# Fitting a helical minibinder to an aspartyl protease

A proline on one of the target's strands sat in the middle of this site, with the starting binder's side chains gathered around its ring. The target was an aspartyl protease from unclassified Acidobacteriota, possibly a single domain of it, and the binder was a 91-residue minibinder. All structures and binding effects here were computed predictions, not measurements.

Target sequence: MKAGVPAMGMFEVKVKLASLTAPGRTEEVSLLVDTGATLSWIPREVLQKLGVTALSRLPFSLADGRRLERDVTAVLVTFDGRKAPVEVAFGEPGEEAVLGATALEGLGFMVEPVAKKLIPRDLLAL

Starting binder: SEEERLRAFLRAYADNSGGSISSEELREAYERLRSLLRRRLERAREGGSEEAARRAEAYADLIENLDFLYRQRANSHNHQFLIRVMEHILQ

Folding the sequences together gives this model.
């Protein structure tokens, strides 16, 4: 996964986050849409405000070849009337806050790069 | 108890001490957790208080989220994430 290097065609969206088990508390956060990132990266302080804890640690590869590990957790993401539980990484200060590919898939959106927005993906199930 | 056995089962796979979970074992754990949540939902709906109504809504939301996550990830390489989510929900 890449960190610190935004993908071409980037724009921000505001999403609502909540704990899966205590969803009455929510936090809004602006995230850079980045289809090159597998997981979303959420600022540590936002996740702490939600009261969520790490569920595991995962290894990530940086664009320059370095490796690091980060805590990951699950949160409920809401955007434009769609809601999904997604895995997210704890972002440290200085790291880009991003909405990654797995969150887009879970919410059912695709990127419209000319209009710089997310549009619903209503696909036939086969 | 069945709940304690389910918790121990999920913990063993969540920390990898049980090895890789099979698709059949994952489905069984999902169904047992779902059944537990439905019983908690039914019990909460029998309450007459505002607190009981909030608990019922929370259980209904959890079931919906669990179903969504299971449907999307049951046949993927992401079994570990689902296991940890289920363990977290059970706590």
């Amino acid at each position: 996964m890449k960190a610190g290097v935004p993908a071409m065609g980037m724009f921000e969206v505001k999403v609502k986050l909540a704990s899966l088990t205590a969803p009455g508390r929510t936090e809004e956060v602006s995230l850079l849409v980045d289809t090159g990132a597998t997981l979303s990266w959420i600022p540590r302080e936002v996740l702490q405000k939600l009261g969520v804890t790490a569920l595991s640690r995962l290894p990530f590869s940086l664009a320059d070849g370095r490796r690091l590990e980060r805590d990951v957790t699950a949160v409920l993401v809401t955007f434009d009337g769609r809601k999904a539980p997604v895995e997210v990484a704890f972002g440290e200060p200085g790291e880009e806050a991003v909405l990654g590919a797995t969150a887009l898939e879970g919410l059912g959106f695709m990127v419209e790069p000319v209009a710089k927005k997310l549009i619903p993906r209503d696909l036939l199930a086969l | 108890s069945e709940e304690e056995r389910l918790r121990a089962f999920l913990r063993a796979y969540a920390d990898n001490s049980g090895g890789s979970i099979s698709s059949e074992e994952l489905r069984e754990a999902y169904e047992r957790l779902r059944s537990l949540l439905r019983r908690r939902l039914e019990r909460a709906r029998e309450g007459g208080s505002e607190e009981a109504a909030r608990r019922a809504e929370a259980y209904a939301d959890l079931i919906e989220n669990l179903d969504f996550l299971y449907r999307q990830r049951a046949n993927s390489h992401n079994h570990q994430f689902l296991i940890r989510v289920m363990e977290h929900i059970l706590q």

That proline was target Pro85, covered by Asn65, Phe68 and Leu69 from the binder's helix 3. From helix 4, Phe81 lay against target Ala74, Val86 and Glu87, while Arg84 and His88 met target Leu55. Every mutation was made in the binder, on the best design so far, which I call the template.

## The helices facing target Pro85

The first design was N65F+R73Y+R84I. Asn65 had rested on target Pro85, Arg73 had no regular partner, and Arg84 had lain against target Leu55 and Ser56, hydrogen bonding to the Leu55 backbone. Relative to the template, predicted binding deteriorated sharply. The model could not place the binder reliably. Losing the arginine's hydrogen bond may have mattered, but the mutations could not be judged separately.

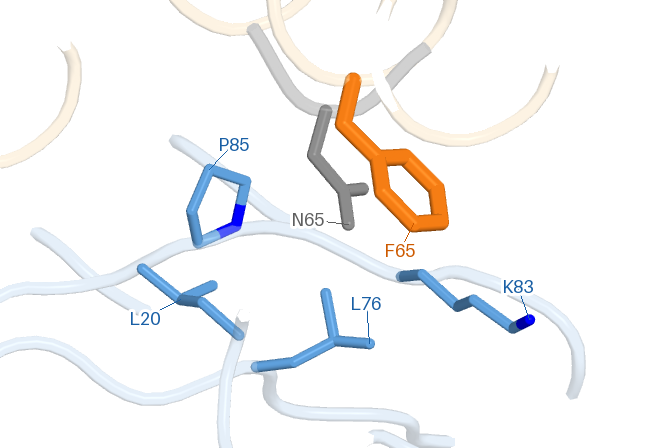
N65F near target Leu20, Leu76, Lys83 and Pro85, with the old side chain gray, the new one orange and target residues blue. Only one of the repeated predictions is pictured each time, with dashes for its possible hydrogen bonds; the text follows the consensus of the predictions, so the two can differ.

L41A+L62R+F68L changed Leu41, which had no lasting target contact, Leu62, which grazed target Leu20, and Phe68, which covered target Ala84, Pro85 and Gly106. My read of the prediction was a large loss in affinity. No dependable pose emerged. Shortening Leu41 might have loosened the binder's own helical packing, though nothing isolated that effect.

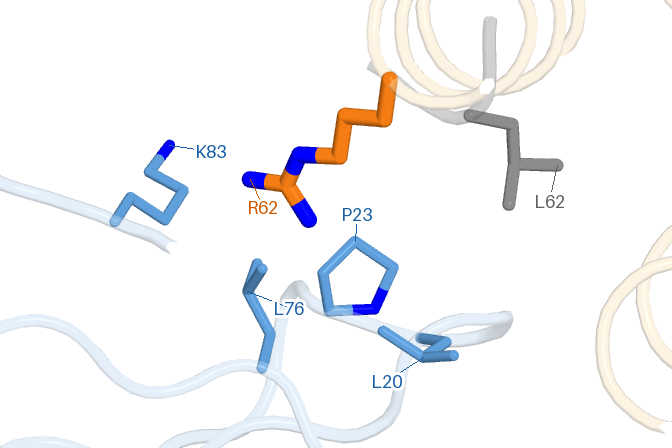
L62R laid onto the template's pose, near target Leu20, Pro23, Leu76 and Lys83.

Q72H replaced a glutamine that only brushed Glu105 and Gly106 on a target helix. Carrying it, the binder formed a far stronger modelled interaction, and this became the template. His72 itself held no consistent contact, but binder His77, in the following loop, now leaned on target Leu58 and hydrogen bonded to target Glu87. The benefit may therefore have been indirect, through the way the helix end and loop settled.

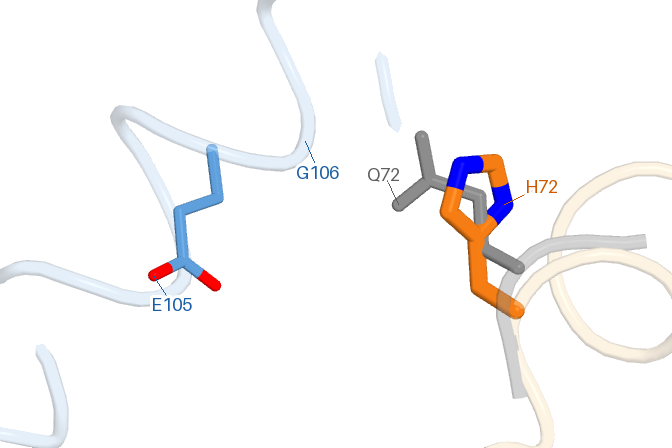
Q72H beside target Glu105 and Gly106.

L62W+R84D altered Leu62, by then against target Thr21, and Arg84, still on target Leu55 and Ser56. Introducing the pair was predicted to lower binding greatly, and it left the pose uncertain. An aspartate side chain cannot normally donate a hydrogen bond as arginine does, and its charge might have repelled target Glu87. The bulky tryptophan could also have been responsible.

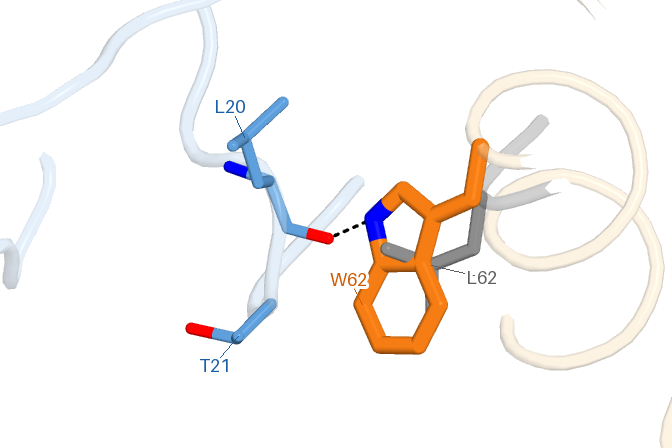
L62W beside target Leu20 and Thr21.

## The binder loop and target Glu87

R73M changed an arginine with no persistent target contact. It made the computed interaction much weaker than the template's. Met73 just reached target Pro85, and binder His77 lost its hold on target Leu58 and Glu87. Both designs that put a more hydrophobic residue here fared badly, so Arg73 perhaps supported the neighboring loop or the binder's overall charge balance.

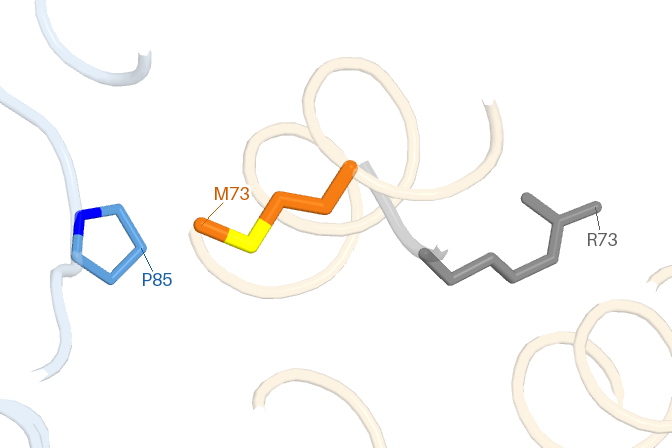
R73M beside target Pro85.

H77Y replaced the loop histidine that touched target Leu58 and hydrogen bonded to Glu87. The variant was expected to bind far less strongly. Tyr77 still bonded to target Glu87 and met Thr102, while binder Phe81 reached target Pro85. Binder Arg84 formed a salt bridge with target Glu87 but gave up the Leu55 backbone bond and Ser56. That rearrangement may have cost more than the new contacts returned in this template.

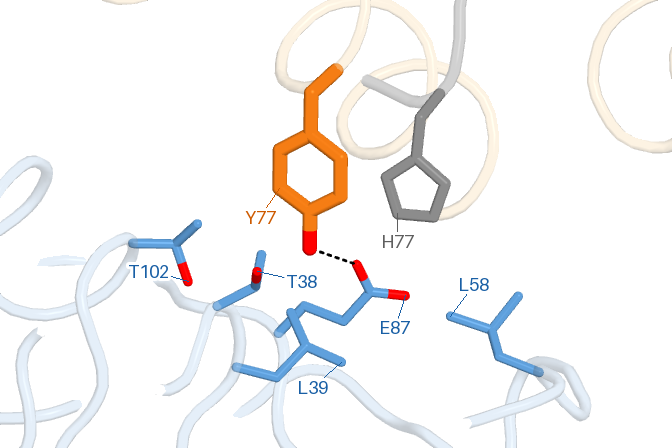
H77Y among target Thr38, Leu39, Leu58, Glu87 and Thr102.

D61E+F68I+H77Y combined the same loop mutation with changes at Asp61, which lacked a regular partner, and Phe68, on target Ala84, Pro85 and Gly106. Predicted binding persisted about unchanged, and the template stayed. Glu61 reached target Pro23, Ile68 moved to target Leu76, and Tyr77 lay on target Pro85 and bonded to its backbone. Binder Asn65 left that proline and bonded to the target Leu20 backbone. Arg84 again lost its backbone bond, so the new helix 3 contacts plausibly compensated.

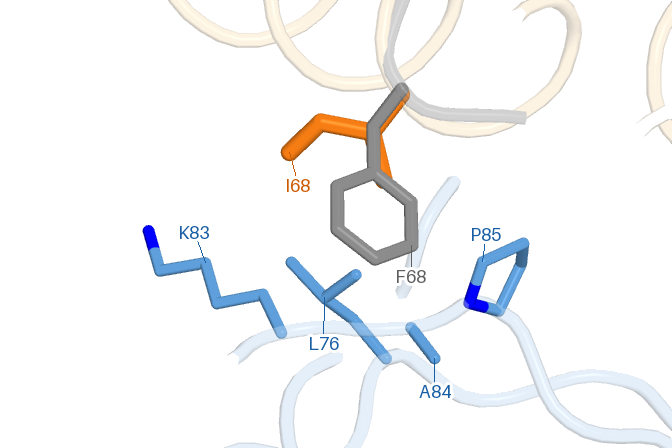
F68I with the old binder laid onto the new pose, near target Leu76, Lys83, Ala84 and Pro85.

## The face of the target's strands

In E64K+F81Y, the glutamate had skimmed target Lys83 and the phenylalanine had sat on target Ala74, Val86 and Glu87. I read the prediction as a steep drop in affinity. Without a trustworthy pose, two explanations stayed open: Lys64 may have repelled the target lysine, or the tyrosine hydroxyl may have found neither room nor a partner.

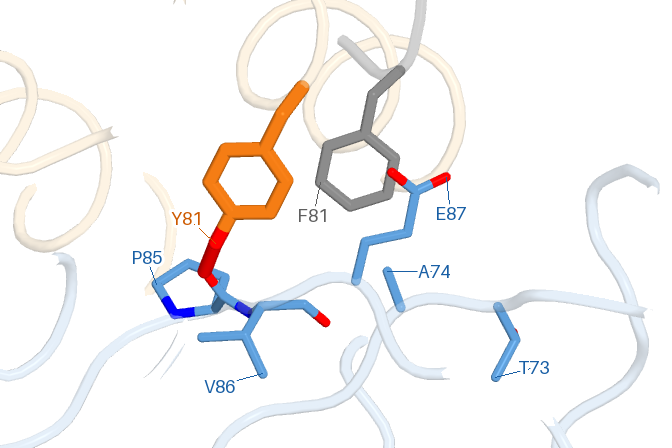
F81Y near target Thr73, Ala74, Pro85, Val86 and Glu87.

N65Q+L69W+I89A changed Asn65, between target Leu20 and Pro85, Leu69, also on that proline, and Ile89, at the edge of target Thr21. With these, the binder formed a much weaker predicted interaction and had no clear placement. Enlarging both side chains over the rigid proline could have crowded the interface, although the alanine's share was unknown.

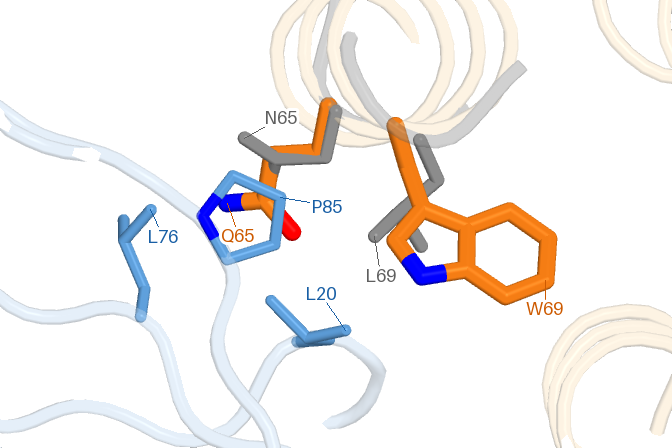
N65Q and L69W laid onto the template's pose, near target Leu20, Leu76 and Pro85.

N65Y changed only the asparagine lying against target Leu20 and Pro85. Introducing it lowered modelled binding substantially. Tyr65 went to target Leu76 and Lys83, the binder shifted, and its Arg84 came off target Ser56. Phenylalanine, glutamine and tyrosine had now each appeared here in a poor design, suggesting little room for anything longer than asparagine.

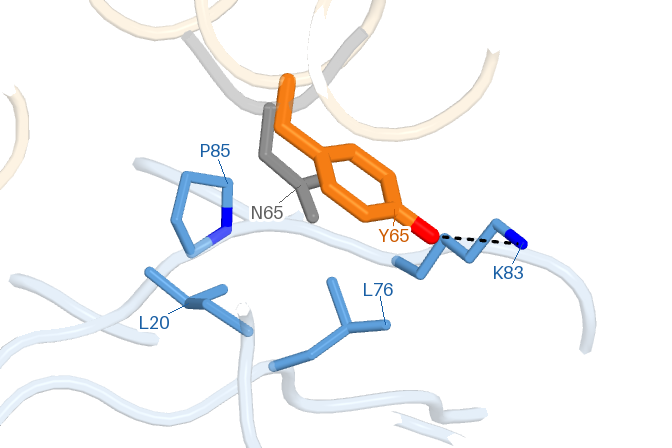
N65Y among target Leu20, Leu76, Lys83 and Pro85.

## The target loop from Ser19 to Pro23

D61L+L62G replaced the unengaged Asp61 and removed the Leu62 side chain from target Thr21. It made the predicted interaction neither stronger nor weaker and was not kept. In a shifted pose, Leu61 covered target Leu20, Thr21 and Pro23, while Gly62 hardly met the target. Binder Asn65 bonded to the backbone of target Leu20, and binder Val85 also touched that residue. These gains may have been offset by binder His77 leaving target Leu58 and Glu87.

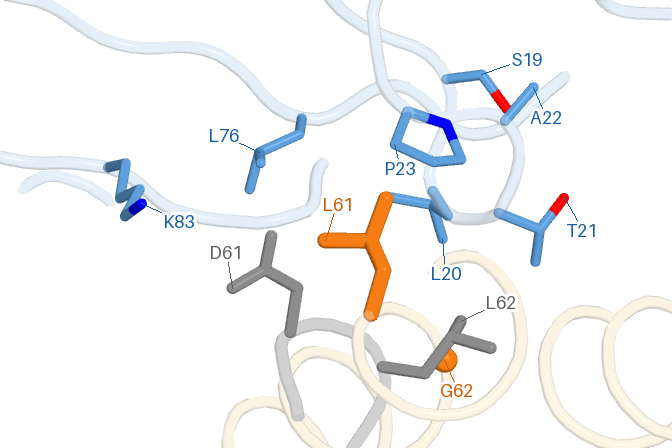
D61L and L62G beside the target loop from Ser19 to Pro23.

D61Y+L62R+F68L changed the same two residues along with Phe68, still on target Ala84, Pro85 and Gly106. The variant was predicted to bind more strongly and became the template. The binder shifted, with Tyr61 lying along target Ser19 through Pro23 and hydrogen bonding to the Ser19 backbone. Arg62 bonded to the target Thr21 backbone, Asn65 to that of target Leu20, and Leu68 settled on target Lys83 and Pro85. Binder Arg84 exchanged its backbone bond for a salt bridge with target Glu87, and binder His77 left target Leu58.

Loops often expose backbone groups with no internal partner, so side chains that both pack and hydrogen bond probably suited this one. No single mutation could take the credit. However, L62R and F68L had also been in the poor L41A design, so their effect evidently depended on the surrounding sequence.

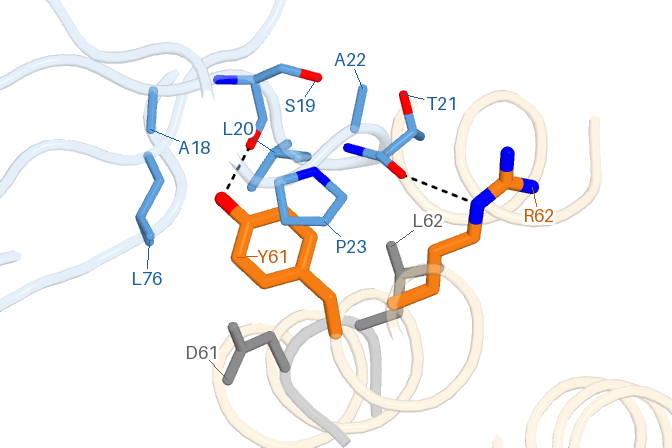
D61Y and L62R beside target Ala18 through Pro23 and Leu76.

L82V+H88A trimmed two helix 4 residues: Leu82 had no stable target contact, and His88 had touched target Thr21 and Leu55. Computed binding improved, and both were carried forward. Val82 remained unengaged and Ala88 only grazed target Thr21. Binder His72 now lay on target Ala84, Pro85 and Gly106, while the Arg84 salt bridge disappeared. Less bulk on helix 4 may have let helix 3 seat better, through either mutation.

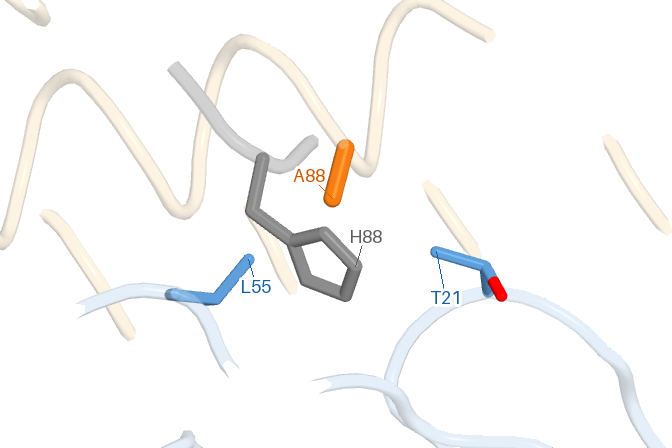
H88A near target Thr21 and Leu55.

A58F+A88T enlarged Ala58, on target Pro23, and Ala88, just within reach of target Thr21. My read of the model was no real difference, so the template stood. Phe58 merely brushed target Thr21 and Pro23, while Thr88 met target Leu55. A small loss at one position may have balanced a small gain at the other.

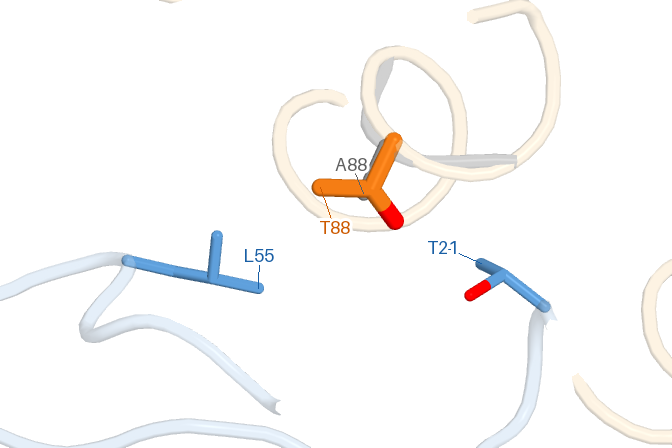
A88T near target Thr21 and Leu55.

Y61S+L68M replaced the tyrosine spanning the target loop and the leucine on target Lys83 and Pro85. Carrying both, the binder formed a weaker predicted interaction. Ser61 held nothing consistently, whereas Met68 kept the leucine's partners and added target Leu76. That pointed to the missing ring and its bond to target Ser19 as the likelier cause, though the serine was never tried alone.

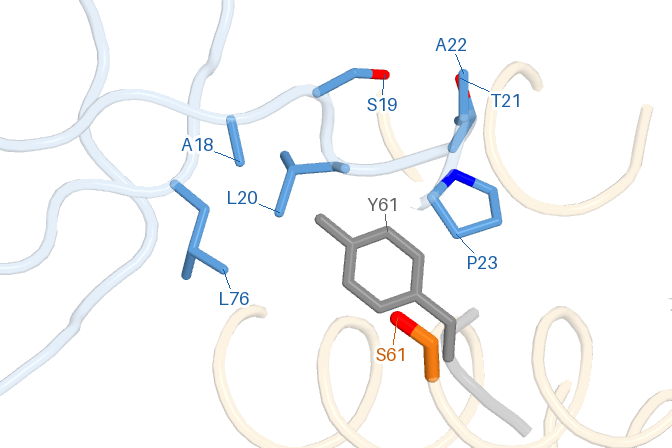
Y61S beside target Ala18 through Pro23 and Leu76.

## The rim of the interface

A58E+N75D changed Ala58, on target Pro23, and Asn75, which lightly touched target Thr102, Glu105 and Gly106. Introducing the acids left predicted binding intact, and they were not kept. Glu58 stayed on the proline, and Asp75 had no lasting contact, perhaps repelled by target Glu105. Binder His77 lost target Leu58 and its bonds to Glu87, possibly offset by binder Phe81 and Arg84 settling against target Val86 and Ser56.

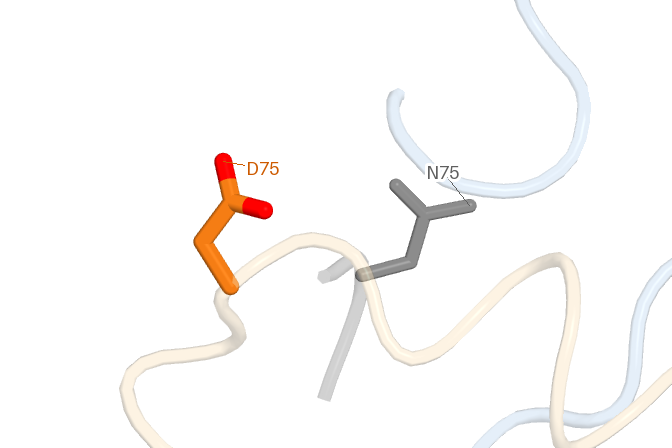
N75D with the old binder laid onto the new pose and no target residue close enough to draw.

N75K put the opposite charge on that same loosely engaged asparagine. It made the modelled interaction neither stronger nor weaker, leaving the template in place. Lys75 lay against target Glu105 without forming a salt bridge, and nearby contacts were traded, with binder His77 again leaving target Leu58. Since either charge was tolerated, this position probably contributed little.

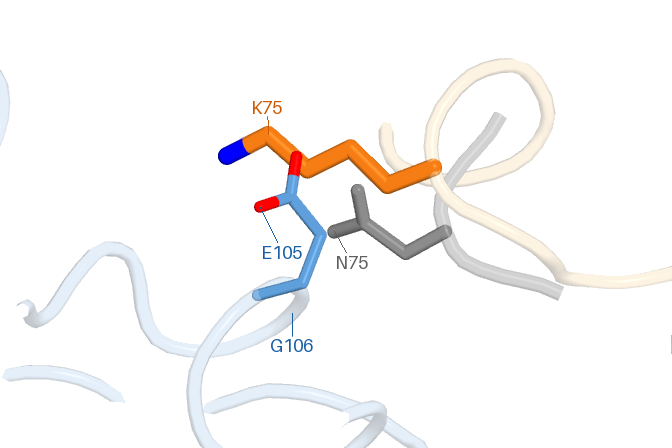
N75K with the old binder laid onto the new pose, near target Glu105 and Gly106.

I89L reshaped a side chain that scarcely reached target Thr21. The variant was expected to bind about as strongly and was not adopted. Leu89 met the threonine more fully, and helix 4 gained packing on target Val86 and Ser56, but binder His77 loosened from target Leu58 and Glu87. The changes apparently evened out.

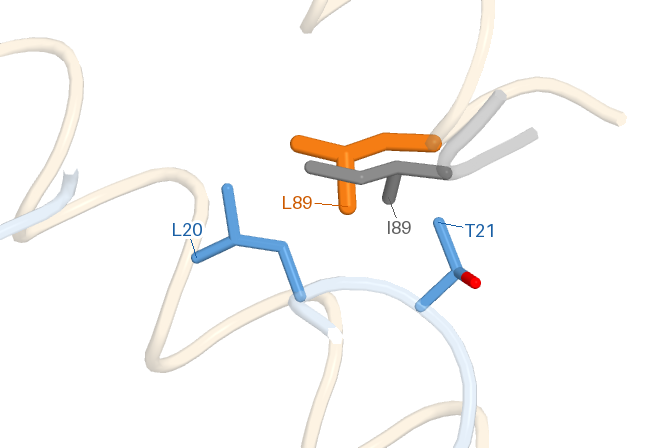
I89L beside target Leu20 and Thr21.

H77P replaced the histidine that lay on target Leu58 and Glu87 and hydrogen bonded to the latter. Predicted binding remained about level, and the template stayed. Pro77 had no regular partner. Binder Phe81 traded target Leu55, Ser56 and Val72 for Val86, and binder Glu57 reached target Pro23. The histidine's contacts thus seemed dispensable in this template, perhaps because the hold on the target loop now shared the load.

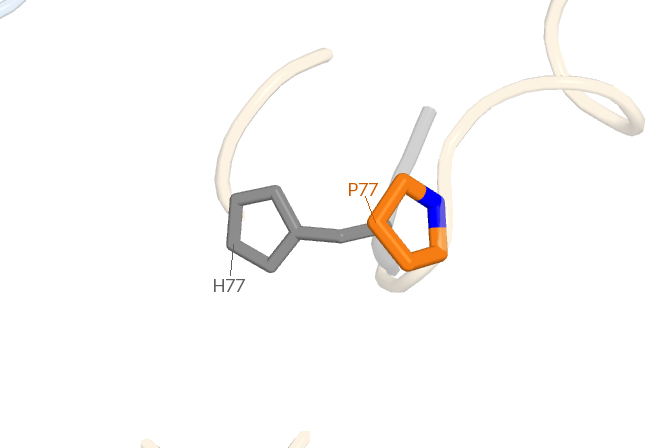
H77P with the old binder laid onto the new pose and no target residue near enough to show.

## The interface as a whole

The best design was D61Y+L62R+F68L+Q72H+L82V+H88A. It was predicted to bind far better than the start, with a confidently modelled interface.

Final binder: SEEERLRAFLRAYADNSGGSISSEELREAYERLRSLLRRRLERAREGGSEEAARRAEAYAYRIENLDLLYRHRANSHNHQFVIRVMEAILQ

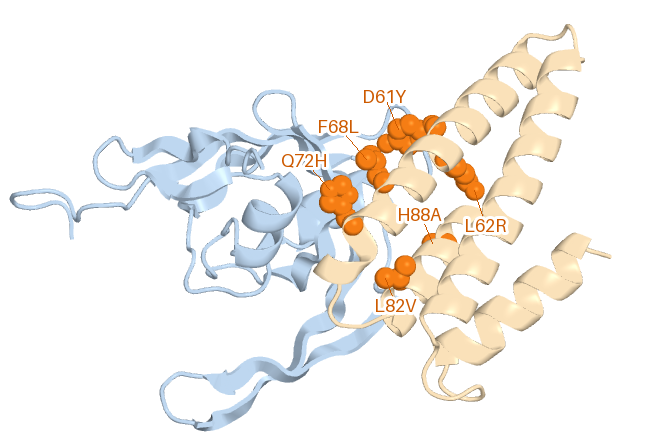
The final complex, with the target pale blue, the binder pale orange and side chains that differ from the start as orange spheres.

At the target loop from Ser19 to Pro23, the predictions favored side chains that packed while hydrogen bonding to backbone: an aromatic Tyr61, a long Arg62 and a compact Asn65. Over target Pro85 they favored moderately sized Leu68, Leu69 and His72, with an acidic Glu64 paired to target Lys83. On helix 4, they favored a nonpolar Phe81 ring across the target's strands, a small hydrophobic Val85 on target Leu55 and Ala74, and Arg84 bonding to target Ser56 and the Leu55 backbone.

Binder positions 58, 75, 88 and 89 tolerated the substitutions tried on the best design. The clearest things to avoid, each tested alone on an earlier template, were tyrosine at 65, methionine at 73 and tyrosine at 77, although the last depended on context. Less certainly, because they came with other mutations, the predictions also disfavored shrinking Tyr61, reversing the charge at 64, placing tryptophan at 62 or 69, adding a hydroxyl to Phe81 and replacing Arg84.